Researcher: What surface does this nanobody cover on the PTS EIIB protein from Arcanobacterium?

Modeller: A mostly helical patch, with acidic side chains beside leucines and alanines, bordered by loops. All structures and outcomes here come from computation, not experiment.

Researcher: The target sequence is: MNELAEDFVLGLGGAENIIEAVPAYTRIRIEVGSIGAVNEDLLRAAGAHGVVRQKHYIQLIVGPSADELARAICDLIVA

The starting nanobody, numbered sequentially rather than by an antibody scheme, is: QVQLVESGGGLVQAGGSLRLSCAASGSISTKGVGGWYRQAPGKERELVAAILRTDRTAYADSVKGRFTISRDNAKNTVYLQMNSLKPEDTAVYYCNFQLLRRLLGVNVLETYWGKGTPVTVSS

In silico complex, binder last:
């Protein structure tokens, strides 16, 4: 989980670009500082089945491990 | 400090093959994302291939099935095997490493670029 979460954090533009990650069912809604720093190709390679972009939000479709993955991502953004 | 040294570029005929190498100083390639980007004259730099910390890979659609990215952790090196080369593959190829480094209590994204290695594919 930690290695996978690191791949997602790197695809999201680094820990400093991630404001919040909230899981819901099979998705993670991620608020980012800069949408331009998000790399969808890396997110799909890391295991996202889908990536939905909005102005400052990314929704990752990751499946049943969404809660565990969101927690791991949040652990990487906390100092 | 991390220093990236690219090699393997050059002139090759269409249908030929080249293998690019990117050697990193230090021990960071196994803890981050390695990648290759290219920039042709008058065009924006584009992602060609990436290899993730989990060894998962991503490829540009234009190179899928022809190019293979790989990594040798013992040599701290990322490779790009380029087969069935076409004139449109002509560009300067740059290696890239991205990693999270814990600095002053926070995880910071660090990005490193090579100087680039030119590849020319003649018809």
């Amino acid at each position: 989980m930690n290695e996978l979460a690191e791949d997602f954090v790197l695809g999201l533009g680094g820990a400093e670009n991630i404001i919040e990650a909230v899981p819901a069912y099979t998705r993670i809604r991620i608020e980012v500082g800069s949408i331009g720093a998000v790399n969808e190709d890396l997110l799909r390679a890391a295991g996202a089945h889908g990536v939905v972009r909005q102005k400052h939000y990314i929704q990752l479709i990751v499946g049943p491990s969404a809660d565990e993955l969101a927690r791991a991502i949040c652990d990487l953004i906390v100092a | 400090q991390v220093q990236l040294v690219e090699s393997g570029g050059g002139l090759v005929q269409a249908g030929g093959s080249l293998r690019l190498s990117c050697a990193a100083s230090g021990s960071i390639s196994t803890k981050g994302v390695g990648g290759w980007y290219r920039q042709a004259p008058g065009k924006e730099r584009e992602l060609v291939a990436a290899i993730l910390r989990t060894d998962r890979t991503a490829y540009a659609d234009s190179v899928k099935g022809r190019f293979t990215i790989s990594r040798d952790n013992a040599k701290n090196t990322v490779y790009l095997q380029m087969n069935s080369l076409k004139p449109e593959d002509t560009a300067v190829y740059y290696c890239n490493f991205q990693l999270l480094r814990r600095l002053l209590g926070v995880n910071v994204l660090e990005t490193y670029w090579g100087k680039g290695t030119p590849v020319t594919v003649s018809s």

What does V33I/R102K do?

Modeller: It makes binding more likely, by the model, and becomes the parent, the best design so far. In CDR1, I33 keeps valine's contacts with target L10 and L42, and its extra carbon may fill that greasy spot better. K102 in CDR3 only grazes target A79, as arginine does. Neither swap can be credited alone.

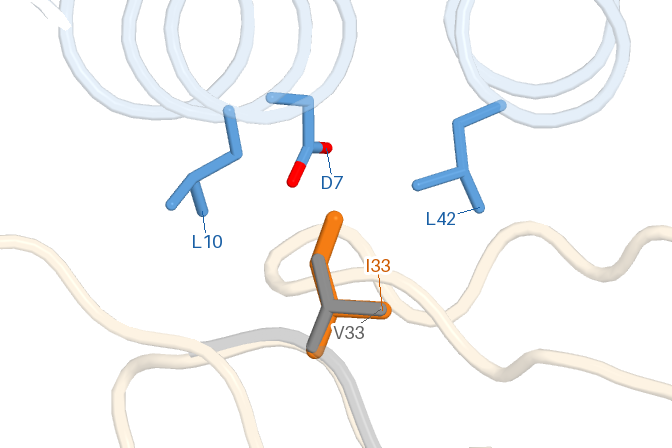
V33I near target D7, L10 and L42, with the old side chain gray, the new one orange and target residues blue. Throughout, dashed lines are the polar contacts of just the one model drawn; a bond that most other predictions lack is treated as absent in the text.

Researcher: What about R56V/Q98F?

Modeller: Predicted binding is far less likely. The parent's R56, in CDR2, lies against target A45 and A46 and hydrogen-bonds to the A46 backbone, which valine's side chain cannot do. Q98, in CDR3, skims target L10 and L42. The variant has no reliable placement, so its contacts are unknown.

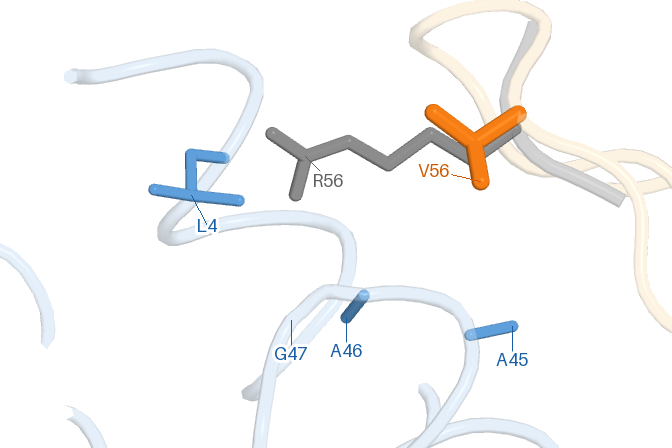
R56V overlaid on the parent's pose, near target L4, A45 and A46.

Researcher: And L99I/G105N, in CDR3?

Modeller: The model rates it less likely to bind. L99 brushes target L10, and G105 brushes target V78 and A79, while neither replacement makes steady contact. Binder R53 gains a salt bridge to target E3, but I33, framework L47 and T54 lose contact with target L42, D41 and E3 respectively, suggesting a shifted fit.

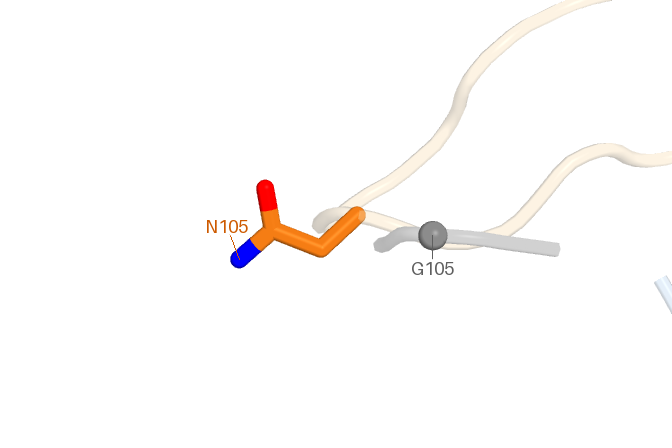
G105N, with the parent overlaid on the new pose and no target residue close enough to draw.

Researcher: How does R56Y/Q98T fare?

Modeller: Its computed chance of binding falls steeply, with no dependable pose. Tyrosine may be unable to reproduce arginine's bond to the target A46 backbone, but position 98 changes too, so the cause stays open.

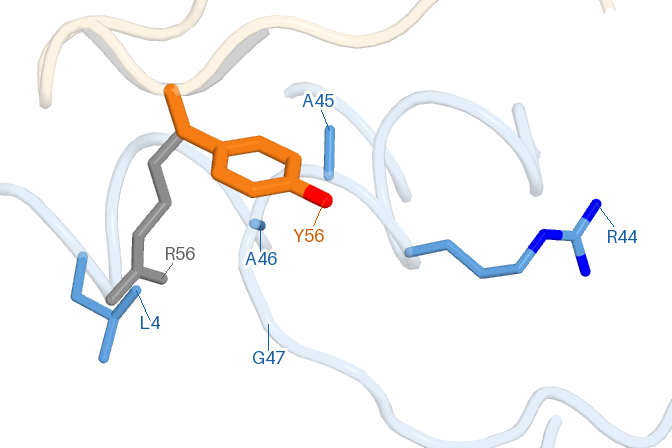
R56Y overlaid on the parent's pose, near target R44, A45 and A46.

Researcher: What happens with R53G/R56N?

Modeller: This pair is more likely to bind, by the model, and is the new parent. G53 gives up arginine's salt bridge to target E6 but keeps the backbone hydrogen bond to target D7. N56 bonds to the backbone of target A45 instead of A46, and binder T54 now reaches target L4. Shedding two long side chains may let CDR2 settle closer.

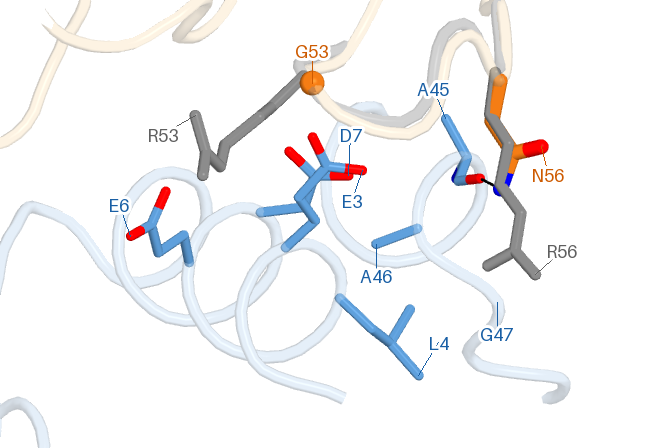
R53G/R56N near target E6, D7, A45 and A46.

Researcher: And G53I/T111E?

Modeller: Binding becomes more likely in the prediction, so both swaps carry forward. I53 retains the backbone bond and rests against target E3, E6 and D7, plausibly because even acidic side chains have carbon stems to cover. Binder L109 gains target L10 and G13. Position 111 makes no steady contact before or after, which points to I53 without isolating it.

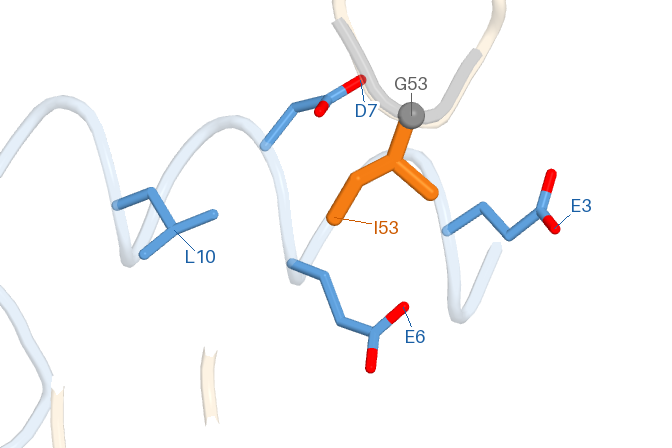
G53I near target E3, E6 and D7.

Researcher: What comes of K31H/L100V?

Modeller: A lower modelled likelihood of binding. In CDR1, H31 trades lysine's salt bridge with target E3 for a hydrogen bond to target E6. In CDR3, L100 spans target E6, V9 and L10, whereas the shorter valine reaches only L10. Either loss could matter.

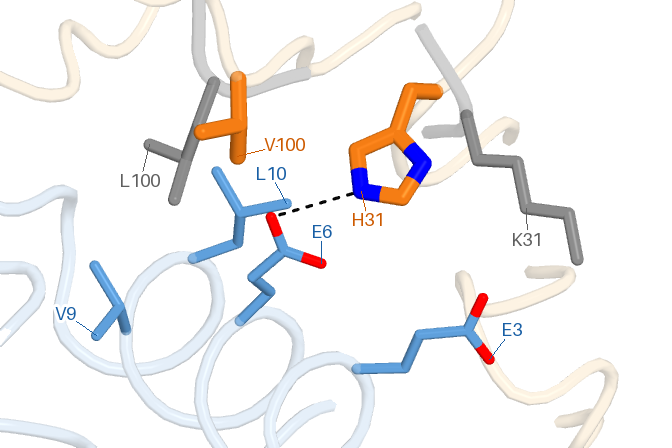
K31H/L100V near target E3, E6, V9 and L10.

Researcher: How about G34K/L99V?

Modeller: It is about as likely to bind, by the model, and the parent stays. Binder position 34 has no steady contact either way, and V99 brushes target L10 just as leucine does. Binder K31 adds a salt bridge to target E6 without evident benefit.

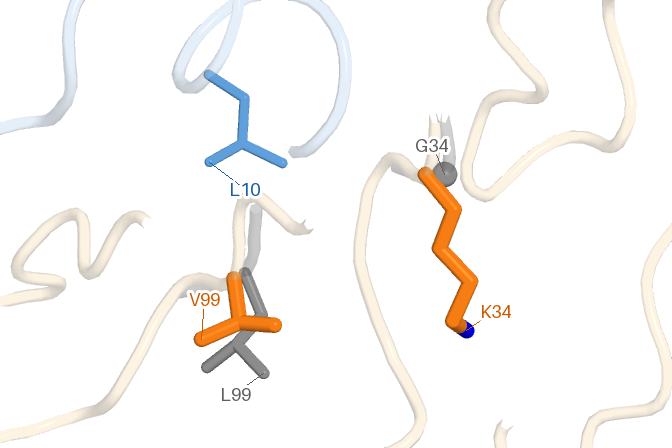
G34K/L99V near target L10.

Researcher: And I33Y/Q98W?

Modeller: The model finds binding much less likely and cannot settle on a pose. Both the parent's I33 and, lightly, its Q98 meet target L10 and L42, so two large rings may overcrowd that spot.

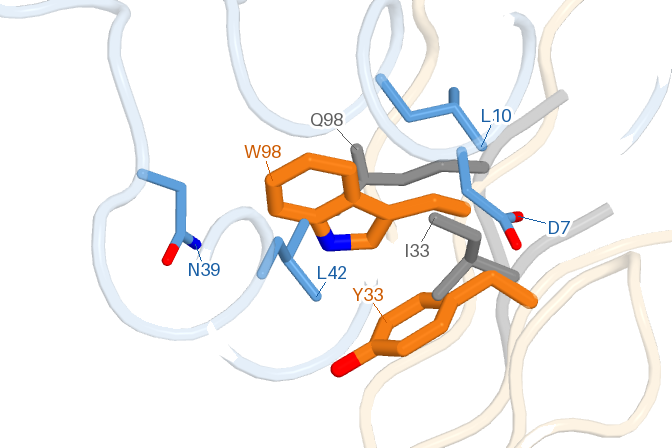
I33Y/Q98W near target L10, N39 and L42.

Researcher: What does T54N/L100V give?

Modeller: A large drop in the predicted chance of binding. In CDR2, T54 touches target E3 and L4 and hydrogen-bonds to target D7 through both backbone and side chain. N54 keeps only the backbone bond. V100 again reaches only target L10, and binder I33 and L47 lose target L42 and D41. The fall exceeds that of the earlier L100V round, hinting that threonine matters.

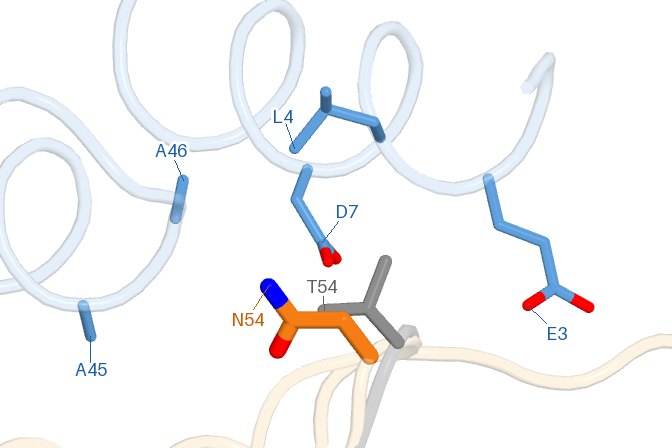
T54N near target E3, L4 and D7.

Researcher: And T54H/N56D?

Modeller: By the model, this variant is far less likely to bind. H54 keeps the hydrogen bonding to target D7 but loses target L4. D56 loses the bond to the target A45 backbone, probably because aspartate has no donor to offer a carbonyl. It also brings negative charge toward an acidic surface.

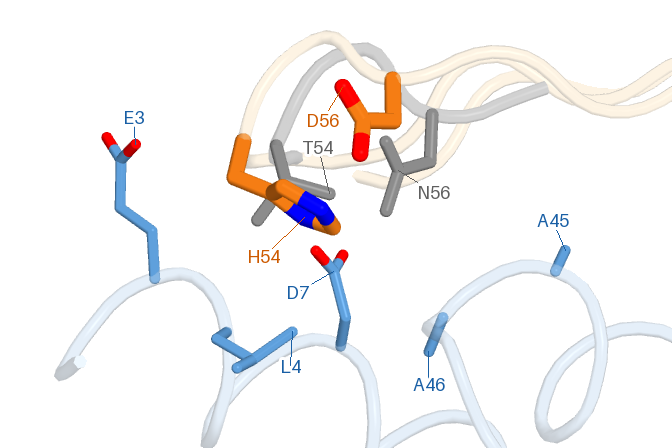
T54H/N56D near target L4, D7 and A45.

Researcher: Where does L52N/A58K land?

Modeller: Far below the parent in predicted likelihood of binding, with no trustworthy pose. In CDR2, L52 nestles against target D7, A45 and A46, while A58 grazes A45. Asparagine may cover those alanines poorly, or lysine may lack room.

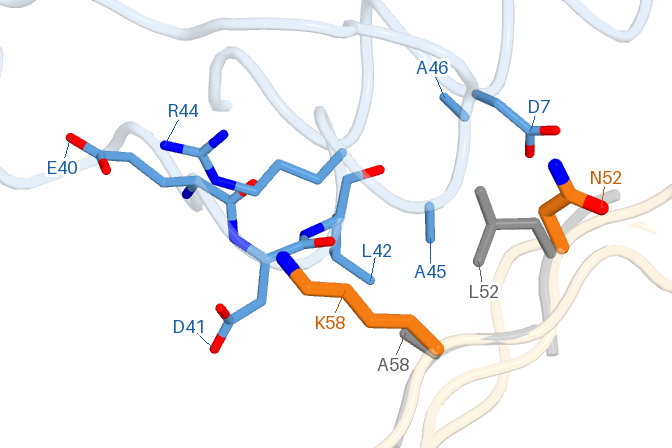
L52N/A58K overlaid on the parent's pose, near target D7, A45 and A46.

Researcher: What about K31R/L52Q?

Modeller: That is less likely to bind, the model says. R31 preserves the salt bridge to target E3. Q52 keeps leucine's contacts and adds hydrogen bonds to the backbone of target L42 and A46. Those bonds may not repay the cost of stripping water from an amide, though arginine could contribute too.

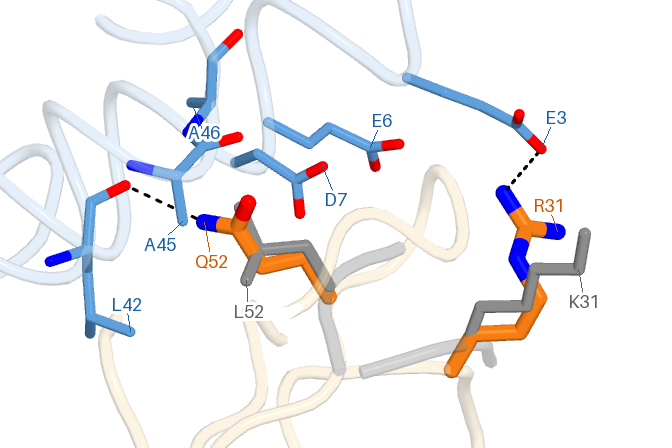
K31R/L52Q near target E3, L42, A45 and A46.

Researcher: And L99D/L100E?

Modeller: Modelled binding becomes much less likely. D99 still skims target L10, but E100 leaves target E6, V9 and L10 for G14 and A15. It bonds to the A15 backbone yet sits near the like charge of target E16. Binder N107 loses its bond to the target L76 backbone, and L109 loses target L10 and G13. Acids seem ill suited to this stretch.

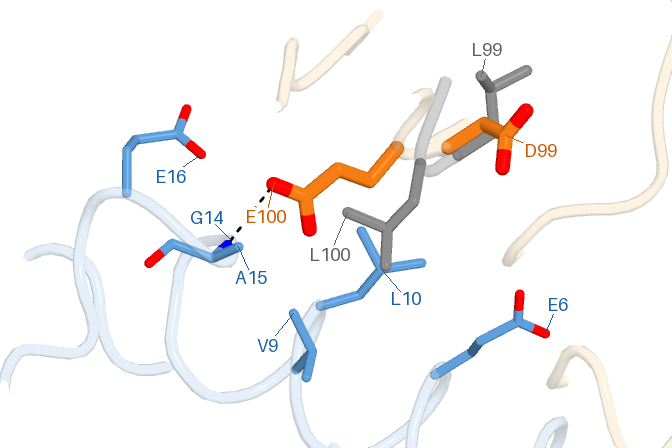
L99D/L100E near target V9, L10, A15 and E16.

Researcher: How does L52F/I53F do?

Modeller: Its odds of binding fall sharply in the model, and no pose is convincing. The parent's L52 and I53 both lie against target D7, and adjacent rings may be too bulky there despite being hydrophobic.

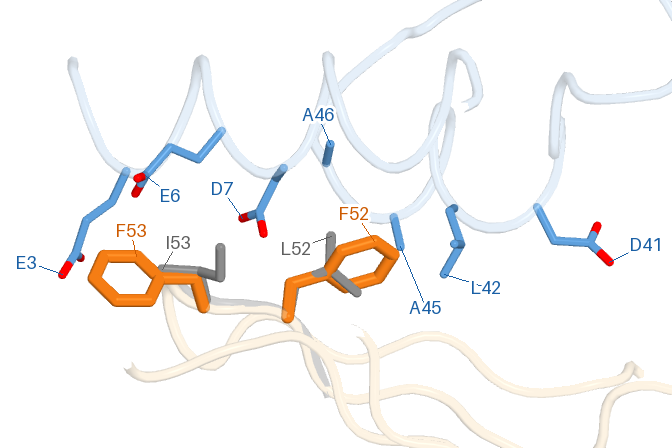
L52F/I53F overlaid on the parent's pose, near target E6, D7 and A46.

Researcher: And L99G/L100P?

Modeller: The prediction makes it less likely to bind. G99 still brushes target L10, but P100 keeps L10 while losing target E6 and V9. Binder K31 loses its salt bridge, and L109 loses target L10 and G14. Glycine and proline may also reshape the loop.

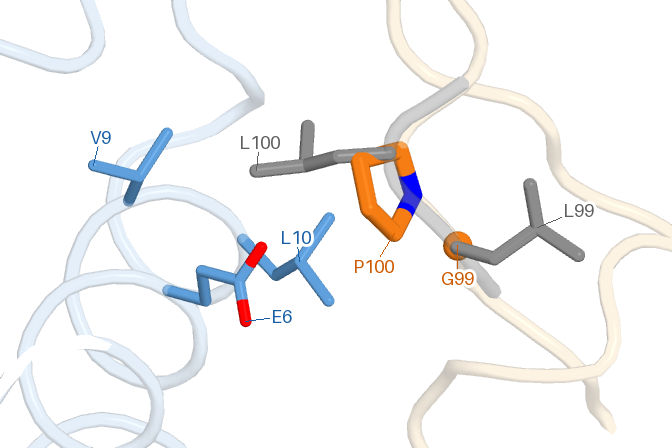
L99G/L100P near target E6, V9 and L10.

Researcher: Which design is best overall?

Modeller: The one from round six, carrying V33I/R53I/R56N/R102K/T111E. By the model, it is far more likely to bind than the start, and its interface is confidently predicted.

Its sequence is: QVQLVESGGGLVQAGGSLRLSCAASGSISTKGIGGWYRQAPGKERELVAAILITDNTAYADSVKGRFTISRDNAKNTVYLQMNSLKPEDTAVYYCNFQLLRKLLGVNVLEEYWGKGTPVTVSS

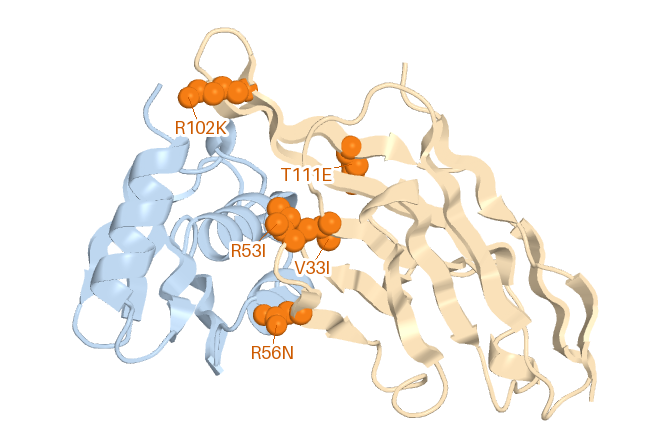
The final complex, with the target pale blue, the binder pale orange and side chains that differ from the start as orange spheres.

Researcher: So what does this target want from a binder?

Modeller: The predictions favor medium aliphatic side chains: I33 on target L10 and L42, L52 on target A45 and A46, I53 along the target's acidic stems, L100 across target V9 and L10, and L109 beside target L10, G13 and G14. Framework L47 covers target D41.

They also favor well-placed polar partners: T54 and the backbone at 53 for target D7, a positive residue at 31 for target E3, and N56 and N107 for the backbone of target A45 and L76.

Since swaps come in pairs, the cautions are inferences. The predictions disfavor rings at binder positions 33, 52 and 53, amides at 52, shorter side chains at 100, acids at 56 or 100, and replacing T54 or Q98. Extra hydrogen bonds or salt bridges alone do not reliably improve predicted binding.